Scientist: The target is the sulfurtransferase-like selenium metabolism protein YedF: MIRNVVLLTNTIIGSNDDPELGEKLILSFIYSLCNSPDDDLPSHIILYSKAAKLVTINDQLCTHFLELQHRKVSILVCGTCLDYYDIKKLLFGKVSNMLEIVSILNNSTKVIKP

The starting minibinder is: GVEIELEYDPKEESFKVKVKDKDLRIPKGFKLEIEGRDNKVIVENETDKGNEFVVKTDDEEYARKIVRNVINLVKLRQQ

Computed backbone of the complex, before any changes:
């Protein structure tokens, strides 16, 4: 079922002027989601725009996304975005399209954009 | 780090993975599906052996990246 949805639009959280802080913040945010009880997890994480690049990052952040995926969080990445960045092989998640993404956002209880 | 053996099975188009870590506990029924634009990768374990699993892909380099991340996931959950 669709509950809370996390919408990510960048590979960091916060200002691009502070990229080292932004990298720490997205890692901390995703790690903190992993520490939540199953009932408090978002039903979906949507990777849109520049955030699509997250599916190629092979580090601790990837491990956290895989944990969330294994705990039944649906991690969706925009197919148009994958095509734009020429991303063919994902380390986690599932390709989606704009119709599905709009439907999920429209039927969500809450959209969280950190 | 952790030593990984991959053996490709062309009939099943998959890699059988054995991890040389006696403390690793991949549960029976473990499954992850990763789906890109033109490919789908399935990671699964249907055995009682906690240090083995299957990655359904024909790309060894890609499989090794996925394997390493799955091992990290499982180890984090064991803590």
């Amino acid at each position: 079922m669709i509950r809370n949805v996390v919408l990510l639009t960048n590979t960091i959280i916060g200002s691009n002027d502070d990229p080292e802080l932004g990298e720490k913040l997205i890692l901390s945010f995703i790690y903190s989601l992993c520490n939540s009880p199953d009932d408090d997890l978002p039903s979906h994480i949507i990777l849109y725009s520049k955030a699509a690049k997250l599916v190629t990052i092979n580090d601790q952040l990837c491990t956290h996304f895989l944990e969330l995926q294994h705990r039944k969080v649906s991690i969706l990445v925009c197919g148009t975005c994958l095509d734009y960045y020429d991303i063919k092989k994902l380390l986690f998640g599932k390709v989606s399209n704009m119709l599905e993404i709009v439907s999920i956002l429209n039927n969500s209880t809450k959209v969280i954009k950190p | 780090g952790v030593e990984i053996e991959l053996e490709y099975d062309p009939k099943e188009e998959s890699f059988k993975v054995k991890v040389k870590d006696k403390d690793l506990r991949i549960p029976k029924g473990f499954k992850l599906e990763i789906e890109g634009r033109d490919n789908k990768v399935i990671v699964e374990n249907e055995t009682d052996k906690g240090n083995e699993f299957v990655v359904k892909t024909d790309d060894e380099e890609y499989a090794r990246k996925i394997v390493r991340n799955v091992i990290n996931l499982v180890k984090l959950r064991q803590q």

Where do they meet?

Colleague: The binder's third strand pairs with the target's backbone around Gly93 and Val95. Its helix lies against the target's helix around Thr63 to His70 and the loop bearing Leu90 and Leu91. All structures here are models, and every outcome is a computed prediction rather than a measurement. Each step mutates the template, the best binder so far.

Scientist: What do p.Ile34Gln and p.Asn72Leu do?

Colleague: The modelled interaction gets much weaker. Gln34 still lies against target Leu90, Leu91 and Phe92 and adds hydrogen bonds, but strand partner Glu35 loses its backbone bond to target Gly93. Leu72 touches target Thr63 as asparagine did. An amide may suit that hydrophobic patch poorly, though neither mutation is isolated.

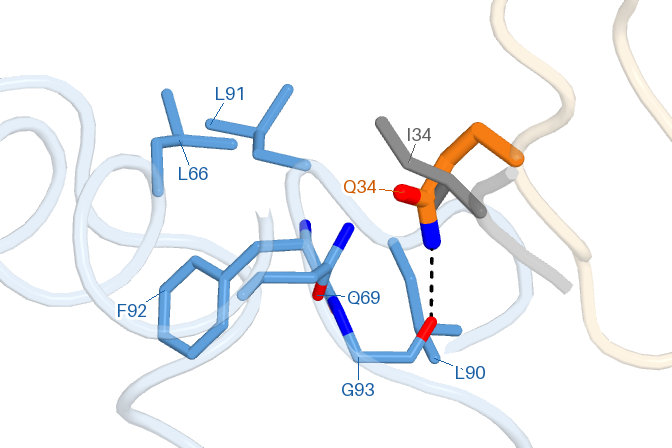
Binder p.Ile34Gln near target Leu90, Leu91 and Phe92, with the old side chain gray, the new orange and target residues blue. Dashes in these pictures mark polar contacts in a single prediction; the text goes by what most predictions agree on, which may be fewer bonds.

Scientist: And p.Arg37Pro with p.Arg68Ser?

Colleague: Predicted affinity increases, and both enter the template. Loop residue 37 trades a salt bridge with target Asp83 for packing against target Leu82 and Lys88. Proline may also stiffen the loop. Position 68 has no lasting contact either way, but could contribute indirectly.

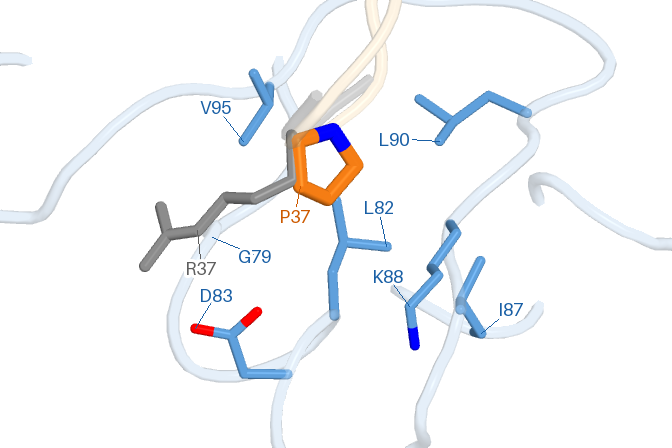
Binder p.Arg37Pro near target Leu82, Asp83 and Lys88.

Scientist: What about p.Asn69Leu and p.Asn72Arg?

Colleague: This pair underperforms in silico. On the helix, Leu69 extends beyond target Cys62 to Asn58, Leu66 and Leu91, while Arg72 hydrogen-bonds to target Asn58. Binder Lys65 loses target Leu91, but the contacts don't clearly explain the decline.

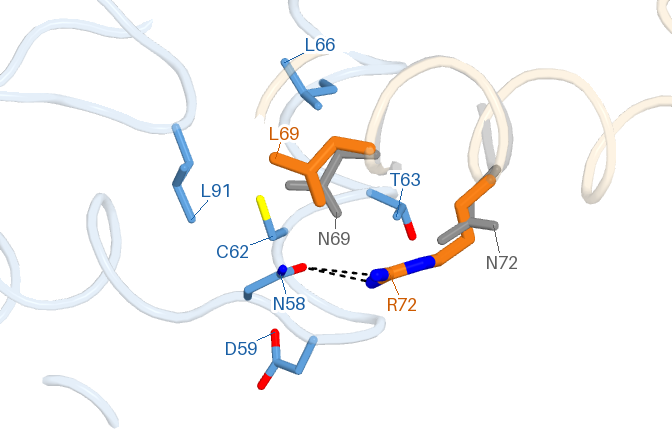
Binder p.Asn69Leu and p.Asn72Arg near target Asn58, Cys62 and Leu66.

Scientist: How do p.Tyr62Phe, p.Leu73Ala and p.Arg77Lys fare?

Colleague: They are expected to reduce affinity sharply. Phe62 lacks the hydroxyl that bonded to target Leu90's backbone, and little Ala73 touches target Thr63 instead of Leu66 and Glu67. Lys77 keeps a positive charge near target Arg71. Either lost interaction could matter.

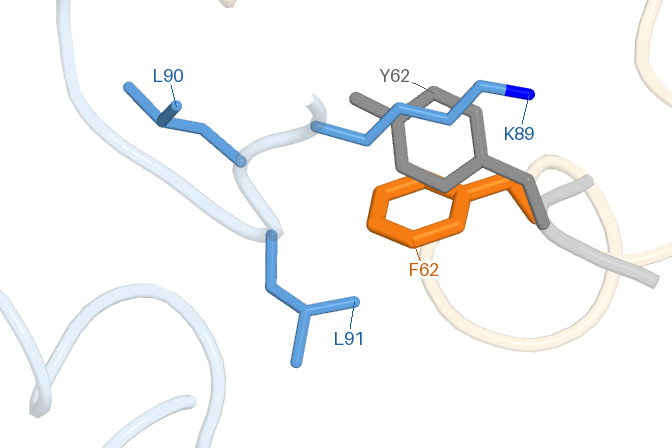
Binder p.Tyr62Phe near target Lys89, Leu90 and Leu91.

Scientist: Suppose we combine p.Ile34Glu, p.Tyr62Phe and p.Asn69Asp?

Colleague: Predicted affinity decreases greatly. The model cannot place this binder reliably, so its contacts are unknown. Two carboxylates replace residues that faced largely nonpolar target surface, and shedding their water would plausibly be costly.

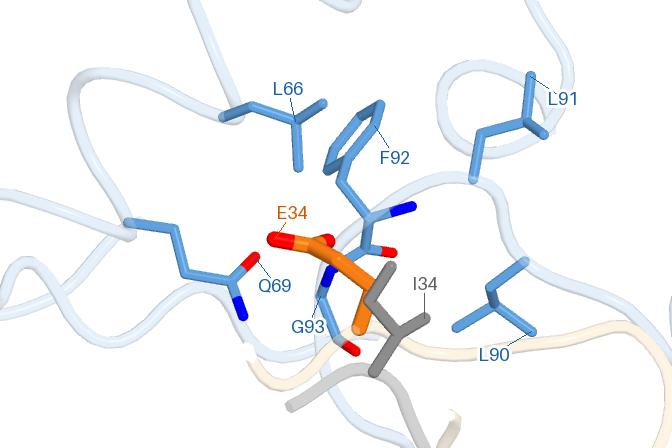
Binder p.Ile34Glu laid onto the earlier design's pose, near target Leu90, Leu91 and Phe92.

Scientist: What happens with p.Asp38Asn and p.Lys65His?

Colleague: The modelled interaction gets weaker. Loop residue 38 only brushes target Lys88 in either form. His65 largely gives up lysine's packing against target Leu91, and binder Asn39 loses its hydrogen bond to target Lys88's backbone, which may be the greater cost.

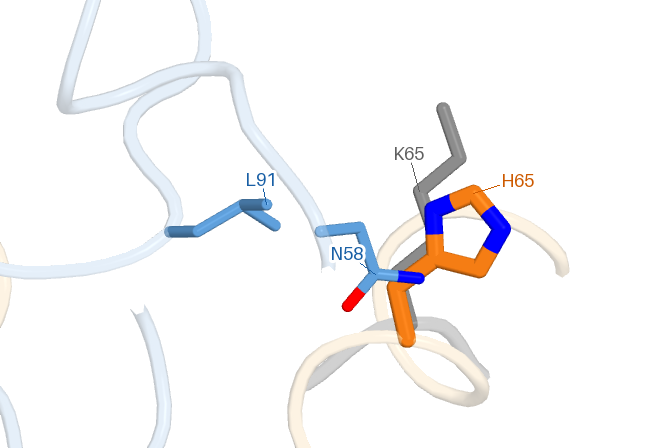
Binder p.Lys65His near target Asn58 and Leu91.

Scientist: And p.Asn72Arg with p.Leu73Trp?

Colleague: Predicted affinity is essentially unchanged, so the template stays. Trp73 keeps target Leu66 and Glu67, adds Thr63 and His70, and hydrogen-bonds to Glu67. Arg72 bonds to target Asp59's backbone. Binder Leu32, Glu35 and Lys65 each lose a contact, perhaps offsetting those gains.

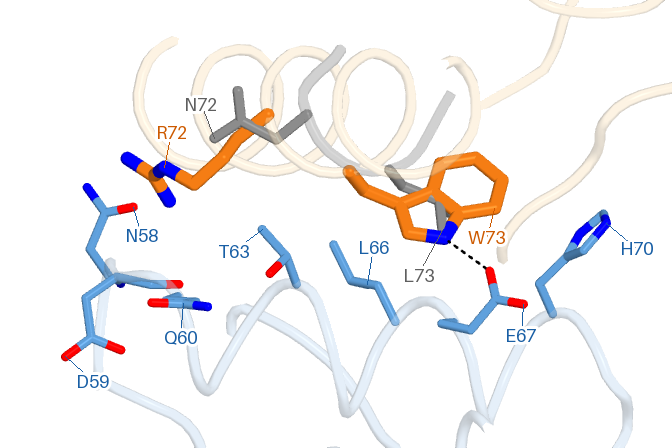
Binder p.Leu73Trp and p.Asn72Arg near target Asp59, Thr63, Glu67 and His70.

Scientist: What comes of p.Phe30Leu, p.Lys65Gln and p.Asn72Thr?

Colleague: In silico, they perform about as well as the template, which stands. Leu30 and Gln65 loosen contact with target His70 and Leu91 respectively, while Thr72 retains target Thr63. The two loosened contacts appear dispensable.

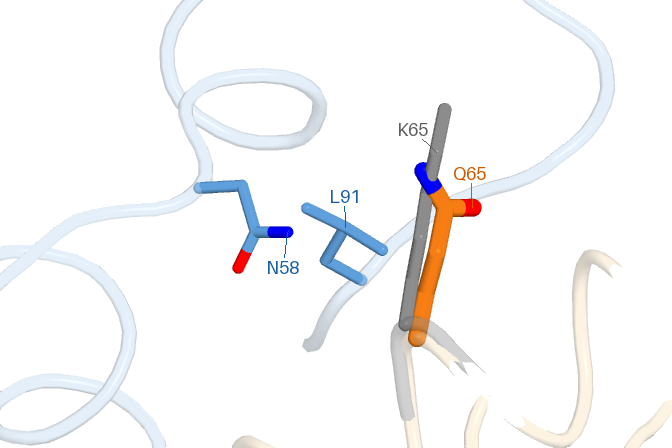
Binder p.Lys65Gln near target Asn58 and Leu91.

Scientist: How about p.Ile34Tyr and p.Arg77Asn?

Colleague: A large decrease in affinity is predicted. Tyr34 meets the same three hydrophobic target residues as isoleucine, but binder Glu35 slips off target Val95, so the ring may be too bulky for the strand pairing. Asn77 leaves no positive charge near target Arg71, yet scarcely reaches Glu67 or His70.

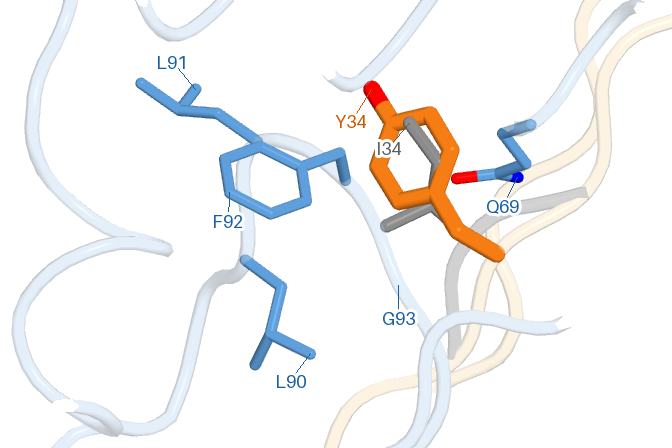
Binder p.Ile34Tyr near target Leu90, Leu91 and Phe92.

Scientist: What do p.Leu32Met and p.Asn39Phe give?

Colleague: They underperform badly in silico. Met32 shifts from target Gln69 and His70 to Leu66. On the fourth strand, Phe39 rests against target Lys88 and Lys89 but cannot make asparagine's hydrogen bond, and binder Pro37 loses target Lys88. A polar anchor seems useful here.

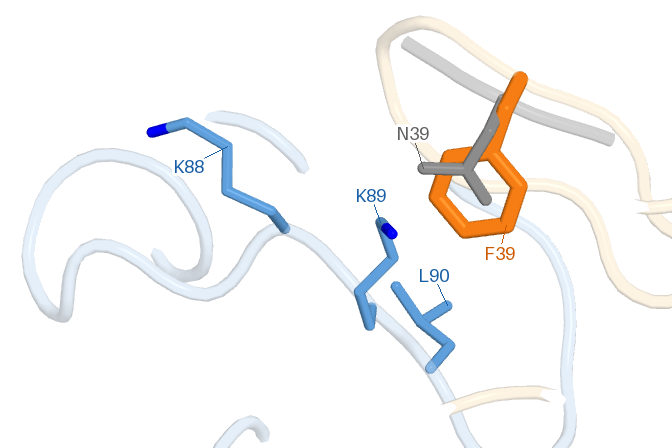
Binder p.Asn39Phe near target Lys88 and Lys89.

Scientist: And p.Leu32Val with p.Leu76Phe?

Colleague: These are expected to reduce affinity. Val32 keeps target Gln69 and His70, while Phe76 turns a glancing helix contact into packing against target Tyr31 and His64. The contacts offer no clear explanation.

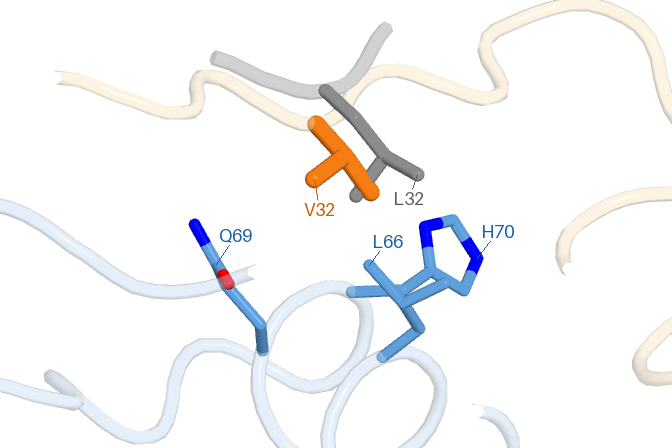
Binder p.Leu32Val near target Leu66, Gln69 and His70.

Scientist: What about p.Leu32Ile and p.Asp59Tyr?

Colleague: The modelled interaction gets far weaker. Ile32 swaps target Gln69 for Leu66. Tyr59, in a loop, rests against target Lys89 but forfeits aspartate's salt bridge with it, and binder Asn39 loses its hydrogen bond. Packing probably substitutes poorly for those polar links.

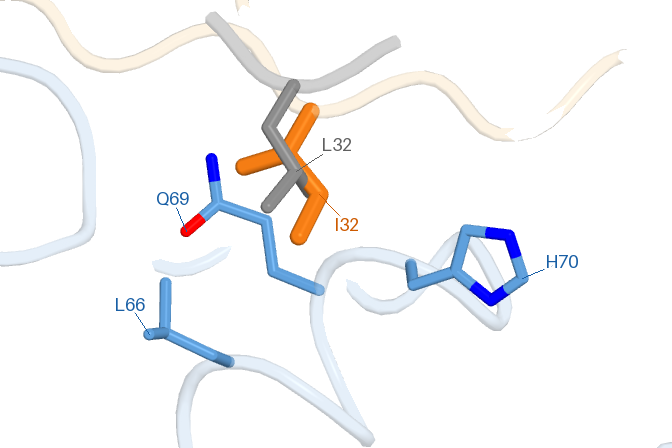
Binder p.Leu32Ile near target Leu66, Gln69 and His70.

Scientist: How do p.Phe30Leu, p.Asn69Leu and p.Leu73Trp do together?

Colleague: They outperform the template in silico, and all three carry forward. Leu69, where asparagine touched only target Cys62, also covers Thr63, Leu66 and Leu91. Trp73 again spans target Thr63 to His70 and bonds to Glu67, while Leu30 only grazes His70. The two helix residues may form one continuous nonpolar surface. Still, each mutation appeared earlier without a gain, so none earns the credit alone.

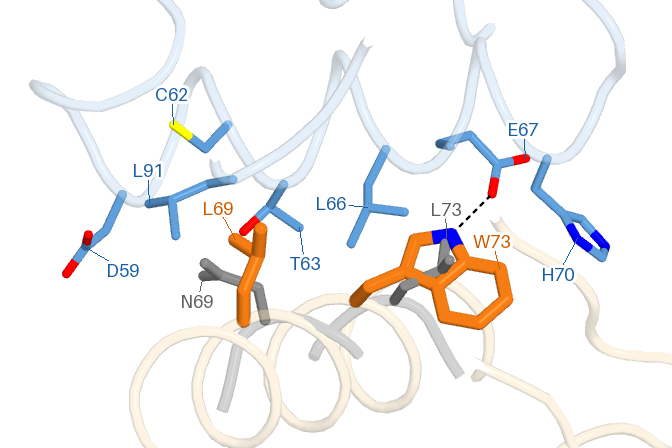
Binder p.Asn69Leu and p.Leu73Trp near target Cys62, Thr63, Leu66, Glu67 and Leu91.

Scientist: What follows from p.Val17Ile, p.Asn39Ser and p.Asn72Arg?

Colleague: Predicted affinity holds about level, and the template is kept. Position 17 makes no stable contact before or after. Ser39 preserves the bond to target Lys88's backbone, suggesting that a small donor suffices. Arg72 adds hydrogen bonds to target Asn58 and Asp59, and target Lys94 switches its salt bridge from binder Glu33 to Glu35.

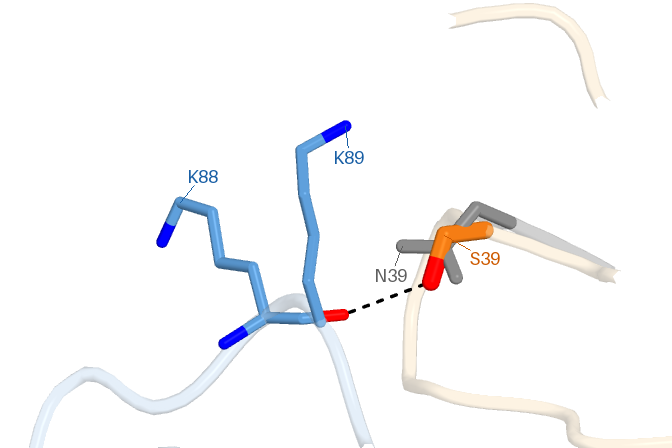
Binder p.Asn39Ser near target Lys88 and Lys89.

Scientist: And p.Glu33Pro, p.Pro37Ala and p.Asp59Leu?

Colleague: Predicted affinity decreases. Pro33 keeps the backbone bond to target Gln69, but the salt bridges from position 33 to target Lys94 and from 59 to target Lys89 disappear. Ala37 loses proline's packing on target Leu82 and Lys88. Any of these could contribute.

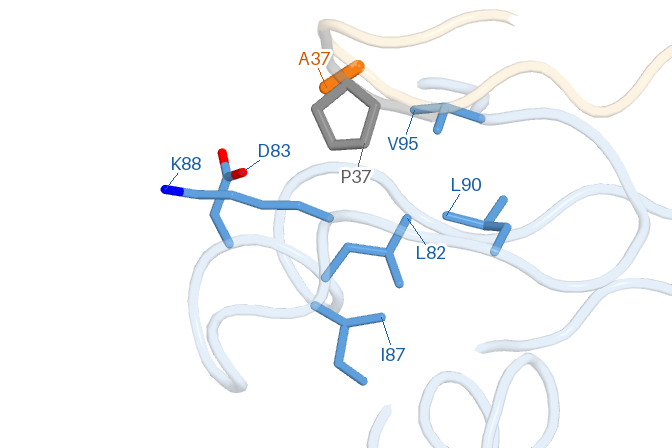
Binder p.Pro37Ala near target Leu82, Lys88 and Val95.

Scientist: What do p.Lys16Glu and p.Asn72Arg do?

Colleague: The modelled interaction gets drastically weaker, and no dependable binding arrangement emerges. In the template, Lys16 has no stable target contact and Asn72 just skims target Thr63. Arg72 appeared in two neutral steps, so the charge reversal on the second strand is the likelier cause, though contacts cannot say why.

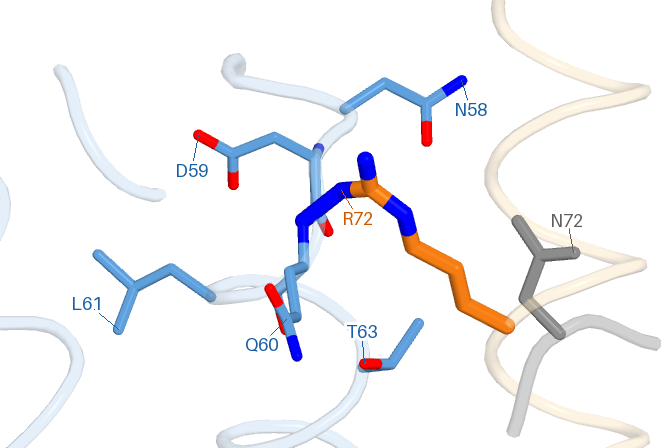
Binder p.Asn72Arg near target Asn58, Asp59 and Thr63.

Scientist: Which design comes out best?

Colleague: The one carrying p.Phe30Leu, p.Arg37Pro, p.Arg68Ser, p.Asn69Leu and p.Leu73Trp, which outperforms the start in silico with a confidently modelled interface: GVEIELEYDPKEESFKVKVKDKDLRIPKGLKLEIEGPDNKVIVENETDKGNEFVVKTDDEEYARKIVSLVINWVKLRQQ

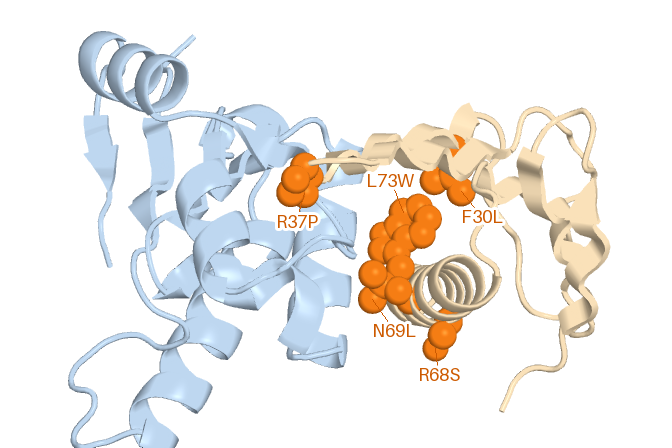
The final complex, with the target pale blue, the binder pale orange and side chains that differ from the start as orange spheres.

Scientist: So what does this target want from a binder?

Colleague: Every step changes several residues, so individual preferences are inferences. The predictions favor a strand paired through binder Glu35's backbone, with Leu32 against target Gln69 and His70 and a compact hydrophobe, Ile34, on target Leu90, Leu91 and Phe92. They favor proline at 37 and, on the helix, Leu69 together with a large aromatic, Trp73, over target Thr63 and Leu66.

Around that core, they favor a small hydrogen-bond donor at 39 and Tyr62's hydroxyl, both reaching target backbone, with acidic residues at 33 and 59 for target Lys94 and Lys89. They disfavor polar or bulky residues at 34, replacing Leu32, shrinking 73, reversing the charge at 16, and trading the polar anchors at 39 and 59 for hydrophobic bulk.